Substitutions in a minibinder against a bed bug MD-2-related protein

The target is the MD-2-related lipid-recognition domain-containing protein of Cimex lectularius: MLTQLVLALSMLSHGMADMGPGDIWVEFVERCPNKREADLEWYIRLQKYNRSYATVSFNATLPYEFSDDLSISIAVFSKSNGAWKPNFYNFNFKGLCHSLREYNWYIFSDIAKSMNAKPQCPLPKGLYKLTNLDYMSKVSKLPSSVLPYGKFKAEGNIFNKHHKLAVCFDVYFAISPKKITRKNRL

The starting design is a 64-residue minibinder: NSEREKFKELSPEEKKQWVRIMLLQLKAAIQYSKRQGGKSVAGFSLEQLKQKYEAYKEILKALN

Folding the sequences together gives this model.
Amino acid sequence: MLTQLVLALSMLSHGMADMGPGDIWVEFVERCPNKREADLEWYIRLQKYNRSYATVSFNATLPYEFSDDLSISIAVFSKSNGAWKPNFYNFNFKGLCHSLREYNWYIFSDIAKSMNAKPQCPLPKGLYKLTNLDYMSKVSKLPSSVLPYGKFKAEGNIFNKHHKLAVCFDVYFAISPKKITRKNRL
Amino acid sequence: NSEREKFKELSPEEKKQWVRIMLLQLKAAIQYSKRQGGKSVAGFSLEQLKQKYEAYKEILKALN
Repeated sequence: MLTQLVLALSMLSHGMADMGPGDIWVEFVERCPNKREADLEWYIRLQKYNRSYATVSFNATLPYEFSDDLSISIAVFSKSNGAWKPNFYNFNFKGLCHSLREYNWYIFSDIAKSMNAKPQCPLPKGLYKLTNLDYMSKVSKLPSSVLPYGKFKAEGNIFNKHHKLAVCFDVYFAISPKKITRKNRL
Repeated sequence: NSEREKFKELSPEEKKQWVRIMLLQLKAAIQYSKRQGGKSVAGFSLEQLKQKYEAYKEILKALN
């Protein structure tokens, strides 16, 4: 969830959307409803308490090592005229560990520590459990001065070494203008 | 609550990641401004965006 959100937030808005200082709000997460996943059983749950505090819980059993044999795809959709428009932006990475190190190692490492797992990649097979992680405290640490305004869906996919879908989930989020004083500029 | 104050509170590793993400956002904003004929983005001119991009590149070098 957080890794996918971080990469999606690094994207240019499609064409005519305004950009500027923004507040990020994760509205909803779900396993991809129309996708058949292979390999693993996993679960994700979001609990929202207020605009400053929300948690994510996650359980997964990795049946094999998650290494650079796996690839990642992130498709970002923007909401326009009541519909999700594809190709707002797309990331494709051939190596899971390479992509994590290049773009998201801090966030990945912090999540791994929260699961009492060694922050390492390749990630060994086994059980991974995250209970009630405060994700808003991590979202608030991201740069937020040049963000596209609107409603977005980031669909994250992880493919196994046989190019079959192992993990798919959708993150729905909104970016709205924040109130700005002159002293909040970078 | 300011982005500047939040940045100061980050660990060195958090600061590196923050700057890398900001560079990606500025690069995207620069490309968007160019496609719009040099129009301002986020209240910044194209030249201001480029200046911010170069400034953050130097900050990243200092953090490494």

The site includes target Lys141 to Leu147, a helical patch around Tyr103 and Tyr106, and the N-terminal stretch from Val6 to Met19. The binder meets it mainly with its second helix, helped by its first helix and loops. All structures and binding effects here are predictions from computer-generated interfaces, not measurements. Each mutant is made from the running best binder, initially the starting design, and compared with it.

Q: Binder Asn1, at the chain's tip, grazes target Asn184. Does N1T weaken or strengthen the predicted association?

A: It does neither, and is not kept. Thr1 has no lasting contact, so the position is probably peripheral.

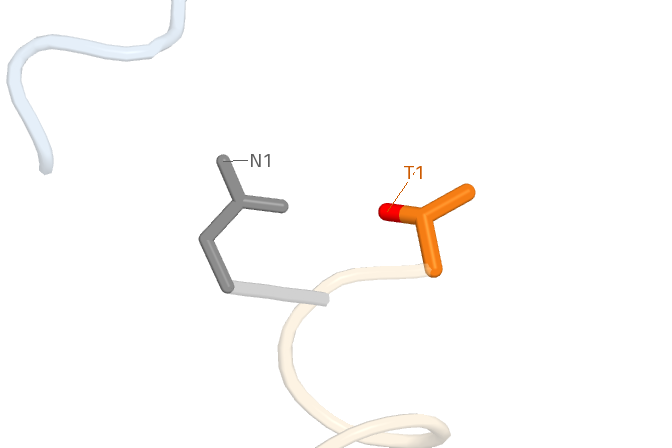
N1T is shown with the old side chain gray and the new one orange; target residues, blue in close-ups, are too distant to appear here. Here and below, any dashes link polar atoms that lie close in one sampled model; the text goes by what most predictions agree on, which may be fewer bonds.

Q: Glu3 in binder helix 1 hydrogen-bonds to target Ser144 and Ser145. Glu14 in helix 2 hydrogen-bonds to target Tyr106 and forms a salt bridge with Lys141. Should I expect E3M with E14I to boost binding?

A: No, expect a steep decline, so the starting design stays. The mutant cannot be placed reliably, plausibly because hydrophobic side chains cannot replace those polar bonds.

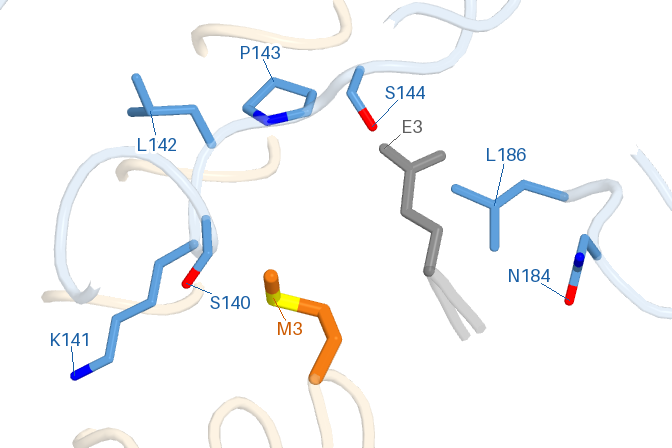
E3M is overlaid on the earlier pose beside target Ser140 to Ser144.

Q: In binder helix 2, Met22 rests on target Pro143, while Gln25 hydrogen-bonds to that proline's backbone and touches Leu147. M22F with Q25N: keep or toss?

A: Keep; predicted binding improves, making this the running best. Phe22 covers target Pro143 and Val146, Asn25 makes only glancing contacts, and binder Ala42 now meets Val146. Fuller coverage of this nonpolar patch may explain the gain, though neither substitution is tested alone.

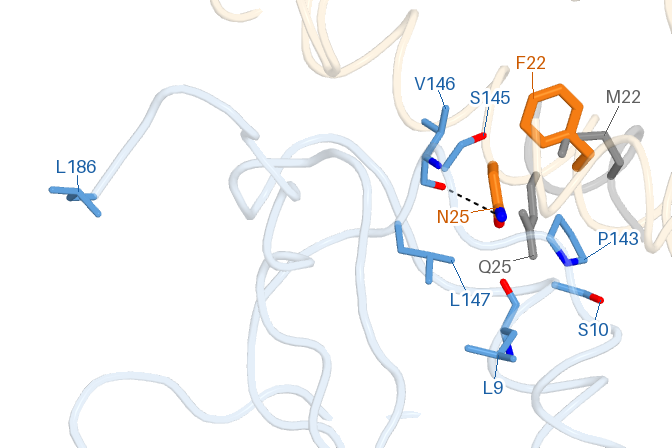
M22F and Q25N appear with target Leu9, Pro143, Val146 and Leu147.

Q: Binder Glu3 bonds to target Ser144 and Ser145. In helix 2, Gln31 has no regular partner and Tyr32 skims target Met16 to Met19. Consider E3L, Q31L and Y32R. Do they raise, lower or preserve binding?

A: They lower predicted binding sharply and are dropped. No dependable pose emerges. Leucine's inability to hydrogen-bond to the serines through its side chain is one possible cause.

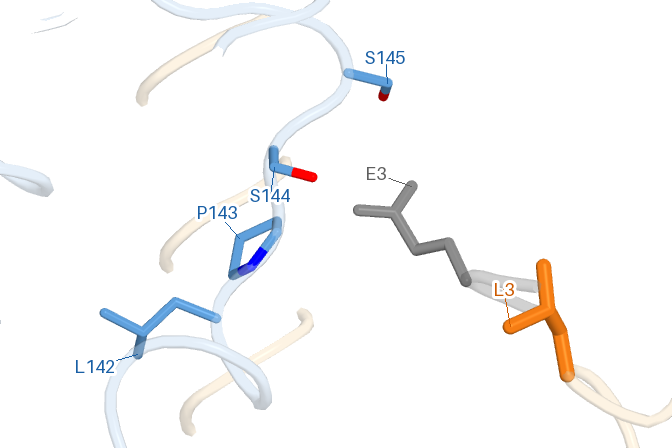
E3L is overlaid on the earlier pose beside target Leu142 to Ser145.

Q: Binder loop residue Leu10 leans on target Lys141, Leu24 in helix 2 meets target Ser10, and Tyr32 brushes the target's Met16 to Met19 loop. Do L10V, L24K and Y32W weaken or strengthen the association?

A: They weaken it greatly in the prediction and are discarded. The binder finds no clear placement, perhaps because one leucine is shortened and the other gives way to a charge.

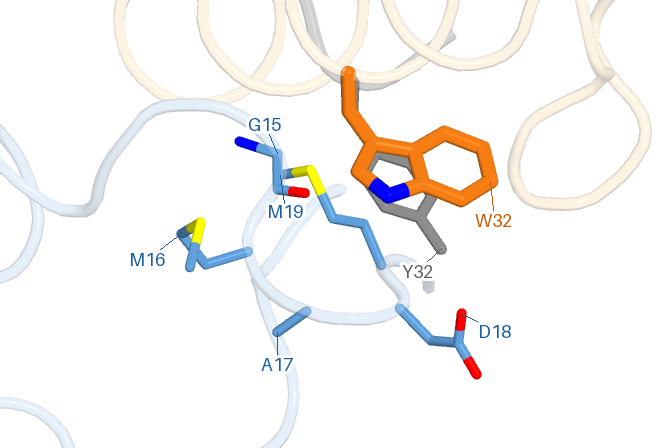
Y32W is overlaid on the earlier pose beside target Gly15 to Met19.

Q: Ile21 in binder helix 2 contacts target Val6 and Pro143, and loop residue Ala42 sits against target Val146. Should I expect I21N with A42Y to boost binding?

A: No, expect a large decline; neither is kept. The binder shifts, with Asn21 bonding to the backbone of target Tyr103 and Tyr42 reaching target Asp18, Met19 and Phe88. Binder Leu24 leaves target Ser10. The new contacts apparently cannot make up for disturbed nonpolar packing.

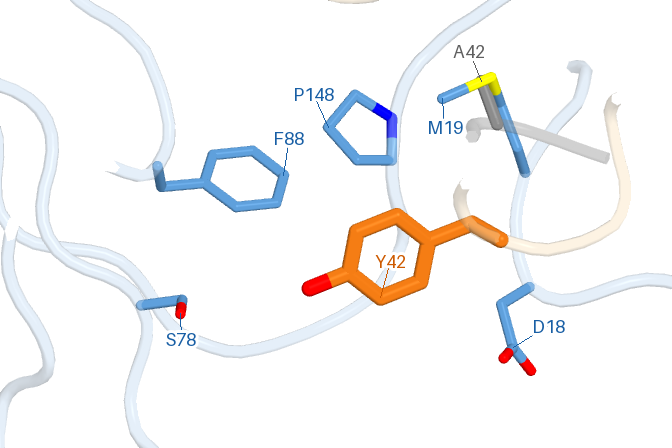
A42Y appears with target Asp18, Met19 and Phe88, the old binder overlaid on the new pose.

Q: Binder Glu14 pairs with target Lys141 and touches Tyr106, while Phe22 covers target Pro143 and Val146. E14R with F22L: keep or toss?

A: Toss; predicted binding worsens greatly. Leu22 retains both partners, and Arg14 still touches Tyr106 but pairs with target Asp110. The binder moves, losing packing against target Lys141, Val6 and Ser10. Reversing the charge beside Lys141 may drive that shift.

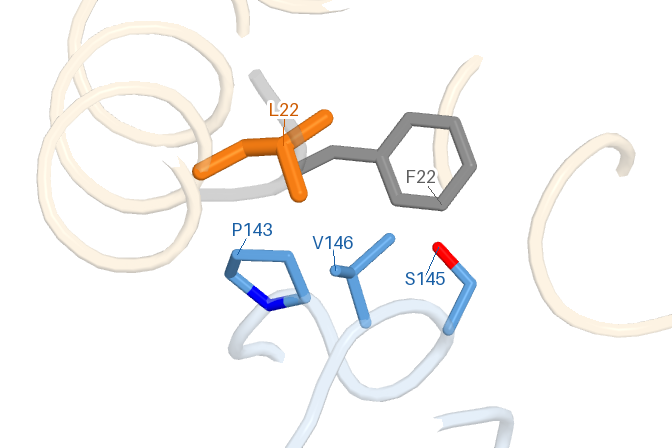
F22L appears with target Pro143, Ser145 and Val146.

Q: Along binder helix 2, Gln17, Leu24 and Arg35 touch target Ile107, Ser10 and His14, respectively. Consider Q17E, L24Q and R35V. Do they raise, lower or preserve binding?

A: They lower computed binding severely and are not retained. With no trustworthy pose, contacts cannot explain why, though a charge beside nonpolar Ile107 could be costly.

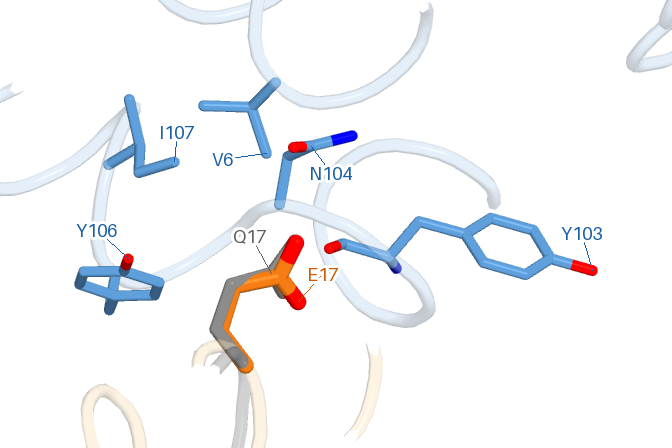
Q17E is overlaid on the earlier pose beside target Val6, Tyr103, Tyr106 and Ile107.

Q: Lys6 in binder helix 1 grazes target Ser140, Gln31 lacks a stable partner, and Ala42 meets target Val146. Do K6A, Q31R and A42I weaken or strengthen the association?

A: They weaken the modelled association greatly and are set aside. The binder's placement becomes uncertain. Branched isoleucine may not fit where alanine does, but the other changes could also contribute.

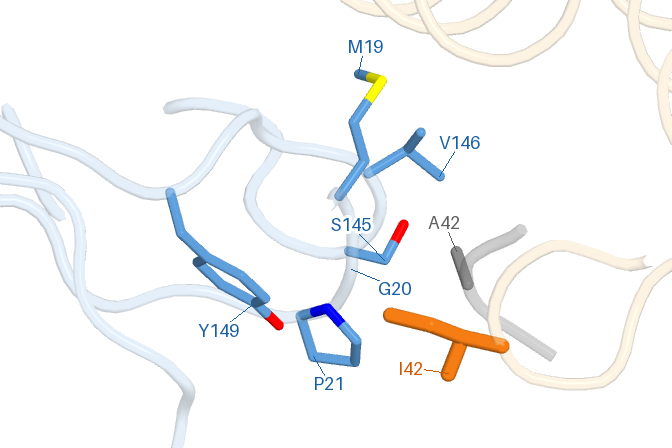
A42I is overlaid on the earlier pose beside target Met19, Gly20 and Val146.

Q: Ser11, in the loop between the binder's first two helices, makes no consistent target contact. Should I expect S11N to boost binding?

A: No, expect essentially no change; the running best stands. Asn11 only brushes target Tyr106, probably too lightly to matter.

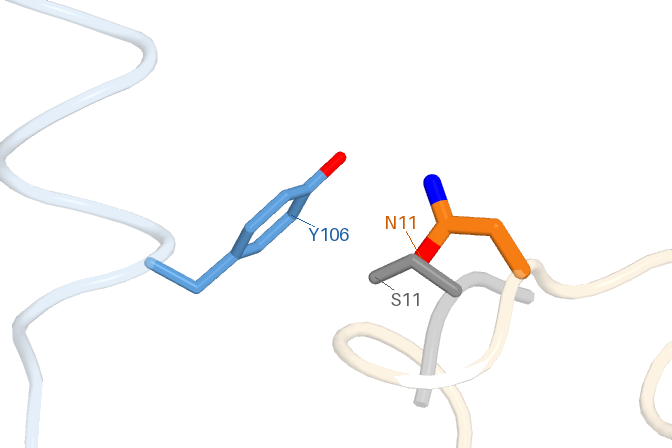
S11N appears with target Tyr106.

Q: In binder helix 2, Glu13 lightly touches target Tyr106, and Tyr32 skims target Met16 to Met19. E13T with Y32Q: keep or toss?

A: Either, as predicted binding is about the same; the running best is unchanged. Thr13 rests on Tyr106, while Gln32 contacts target Met16 and Met19 and bonds to the Ala17 backbone. These added contacts bring no evident gain, for reasons the structure leaves unclear.

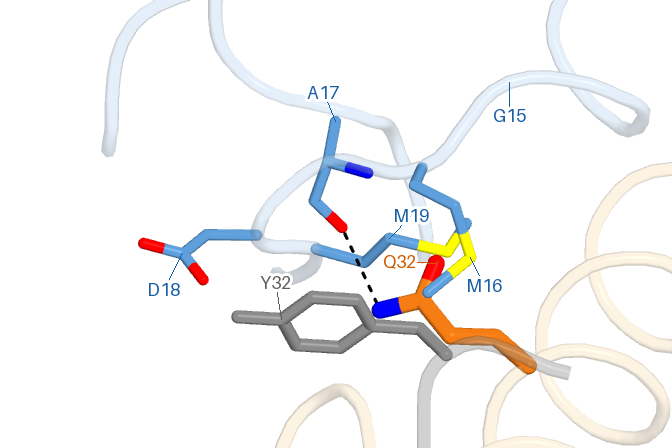
Y32Q appears with target Gly15 to Met19.

Q: Binder Glu3 bonds to target Ser144 and Ser145, Leu24 rests on target Ser10, and Tyr32 grazes target Met16 to Met19. Consider E3D, L24P and Y32K. Do they raise, lower or preserve binding?

A: They raise predicted binding, and all three enter the running best. Asp3 nestles against target Pro143 to Ser145, bonding to both serine backbones. Lys32 bonds to the target Ala17 backbone and lies on Met19, while Pro24 just brushes Ser10. Binder Lys6 gains hydrogen bonds to target Ser140, Leu142 and Ser144. The shorter aspartate may draw helix 1 closer, but the credit cannot be divided, and proline usually strains a helix.

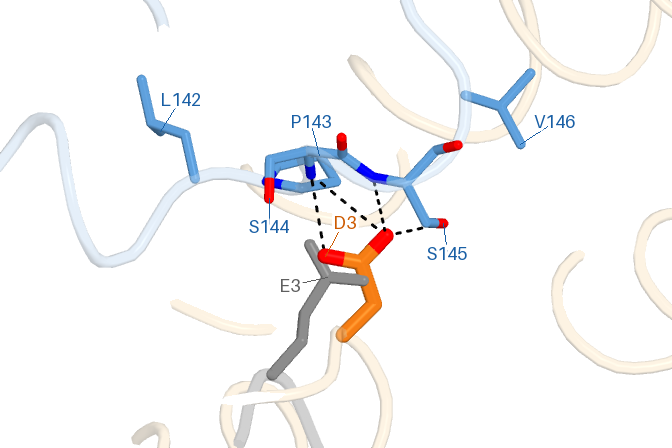
E3D appears with target Leu142 to Val146.

Q: Binder Asp3 holds target Pro143 to Ser145, Asn25 now hydrogen-bonds to target His14 and the Leu9 backbone, and Ala29 in helix 2 touches target Met19. Do D3Q, N25L and A29W weaken or strengthen the association?

A: They weaken it drastically in the model and are rejected. No convincing pose is found. Lost polar bonds and tryptophan's bulk are both plausible causes.

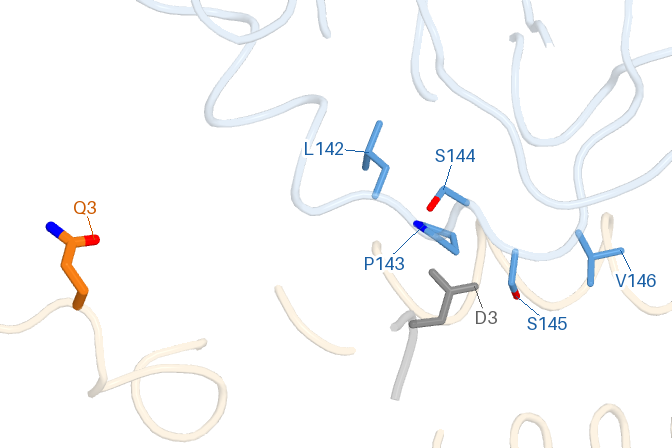
D3Q is overlaid on the earlier pose beside target Leu142 to Val146.

Q: Ser2, at the start of binder helix 1, has no persistent target partner. Should I expect S2E to boost binding?

A: No, expect about the same, so it is not carried forward. Salt bridges form between Glu2 and target Lys178, and between binder Lys32 and target Asp18. Competition from water may leave these pairs worth little.

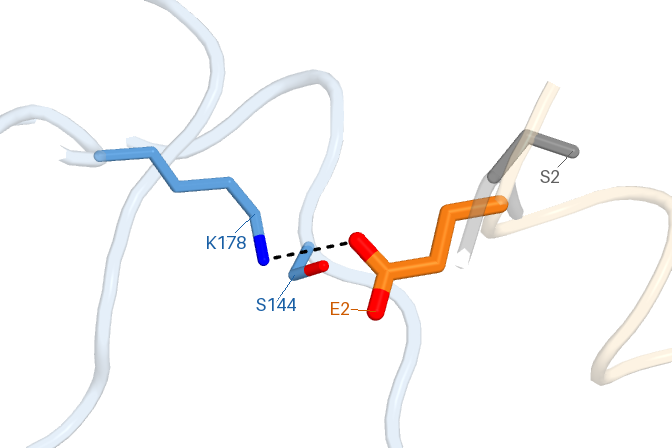
S2E appears with target Ser144 and Lys178.

Q: Trp18 in binder helix 2 lies against target Leu142 and Pro143 and hydrogen-bonds to the Lys141 backbone. W18F: keep or toss?

A: Keep; predicted binding improves, and this becomes the running best. Phe18 gives up the hydrogen bond but preserves the packing. Binder Lys6, Glu14 and Gln17 gain packing against target Ser140, Lys141 and Leu142, respectively, and Lys6 is no longer near the like charge of target Lys178. The smaller ring probably lets its neighbours settle closer.

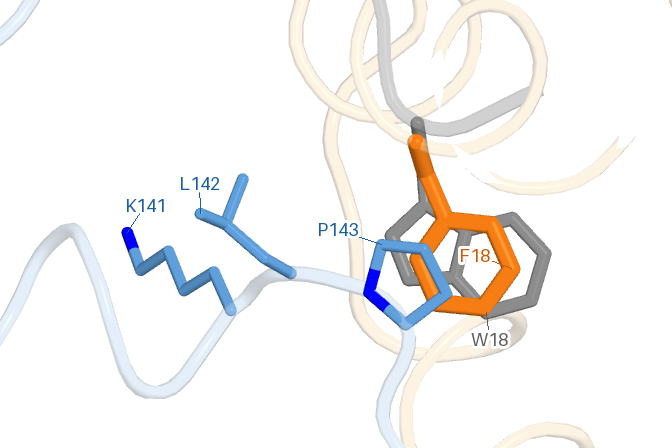
W18F appears with target Lys141, Leu142 and Pro143.

Q: Binder Ile21 contacts target Val6, Leu9, Leu142 and Pro143. Ala28 in the same helix meets target His14 and Met19, and loop residue Phe44 touches target Val146. Consider I21V, A28G and F44G. Do they raise, lower or preserve binding?

A: They lower predicted binding steeply and are dropped. The pose shifts, none of the new residues holds a contact, and binder Lys6 and Lys32 lose interactions too. Removing so much nonpolar surface likely unseats the binder.

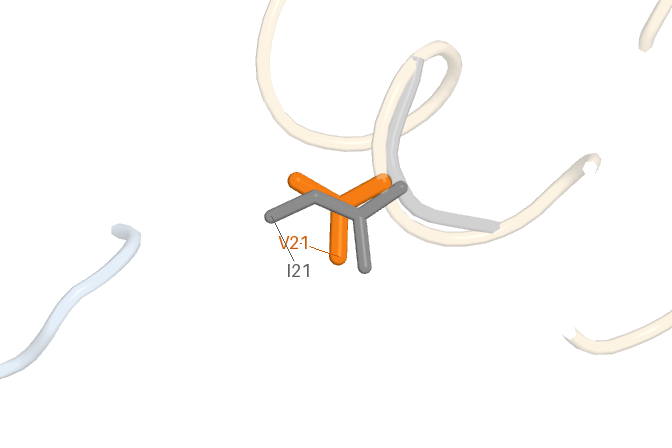
I21V is shown with the old binder overlaid on the new pose and no target residue within drawing distance.

Q: Binder Glu14 bonds to target Tyr106 and Lys141, and Ala42 fits against target Gly20 and Val146. Does E14R with A42S weaken or strengthen the association?

A: It weakens the computed association greatly, and neither substitution stays. The complex has no reliable arrangement. Arginine may repel Lys141, and serine's hydroxyl may suit the nonpolar contact poorly.

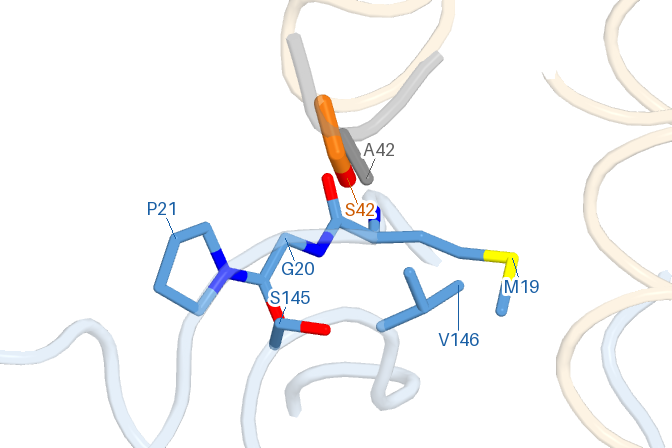
A42S is overlaid on the earlier pose beside target Gly20, Pro21 and Val146.

Q: Binder Asn25 bonds to target Leu9 and His14, while Ala42 touches target Gly20 and Val146. Should I expect N25K with A42M to boost binding?

A: No, expect a large decline, leaving the running best in place. The mutant cannot be positioned with confidence. The longer side chains may crowd their sites, and lysine cannot reproduce asparagine's hydrogen-bonding pattern.

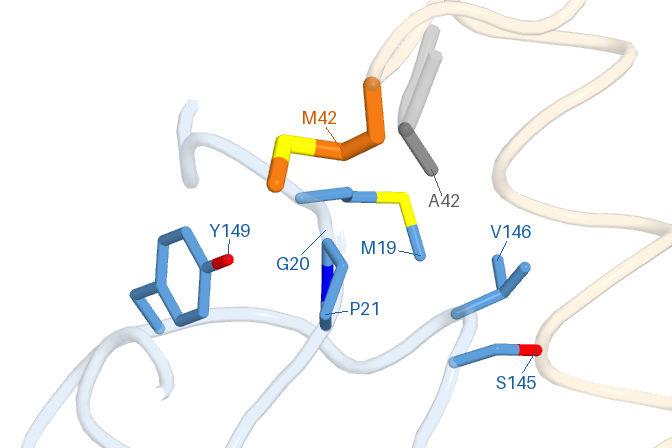
A42M is overlaid on the earlier pose beside target Met19, Gly20 and Val146.

The overall best design carries E3D, W18F, M22F, L24P, Q25N and Y32K, has a confidently modelled interface, and is predicted to bind far better than the start: NSDREKFKELSPEEKKQFVRIFLPNLKAAIQKSKRQGGKSVAGFSLEQLKQKYEAYKEILKALN

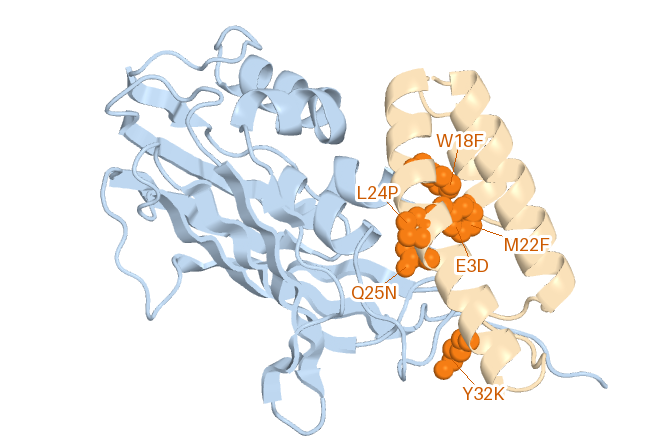
The whole final complex shows the target in pale blue and the binder in pale orange, with side chains that differ from the start as orange spheres.

The predictions favor a nonpolar core against target Leu142, Pro143 and Val146, supplied by binder Phe18, Ile21, Phe22, Leu26, Ala42 and Phe44. Phenylalanine over tryptophan at 18 is the only gain traced to a single substitution, so the other preferences are inferred from combined changes.

Around that core, they favor a short acid at binder position 3 for target Ser144 and Ser145, lysine at 6 for the nearby target backbone, and glutamate at 14 for target Lys141 and Tyr106. A small amide at binder position 25 suits target Leu9 and His14. Position 32 is more permissive, with lysine or glutamine reaching target Ala17 and Met19.

The predictions disfavor mutants that remove the acid at binder position 3 or 14, enlarge Ala42 or make it polar, put lysine or glutamine at 24, or strip nonpolar surface from the core. Extra contacts at the rim bring little predicted benefit.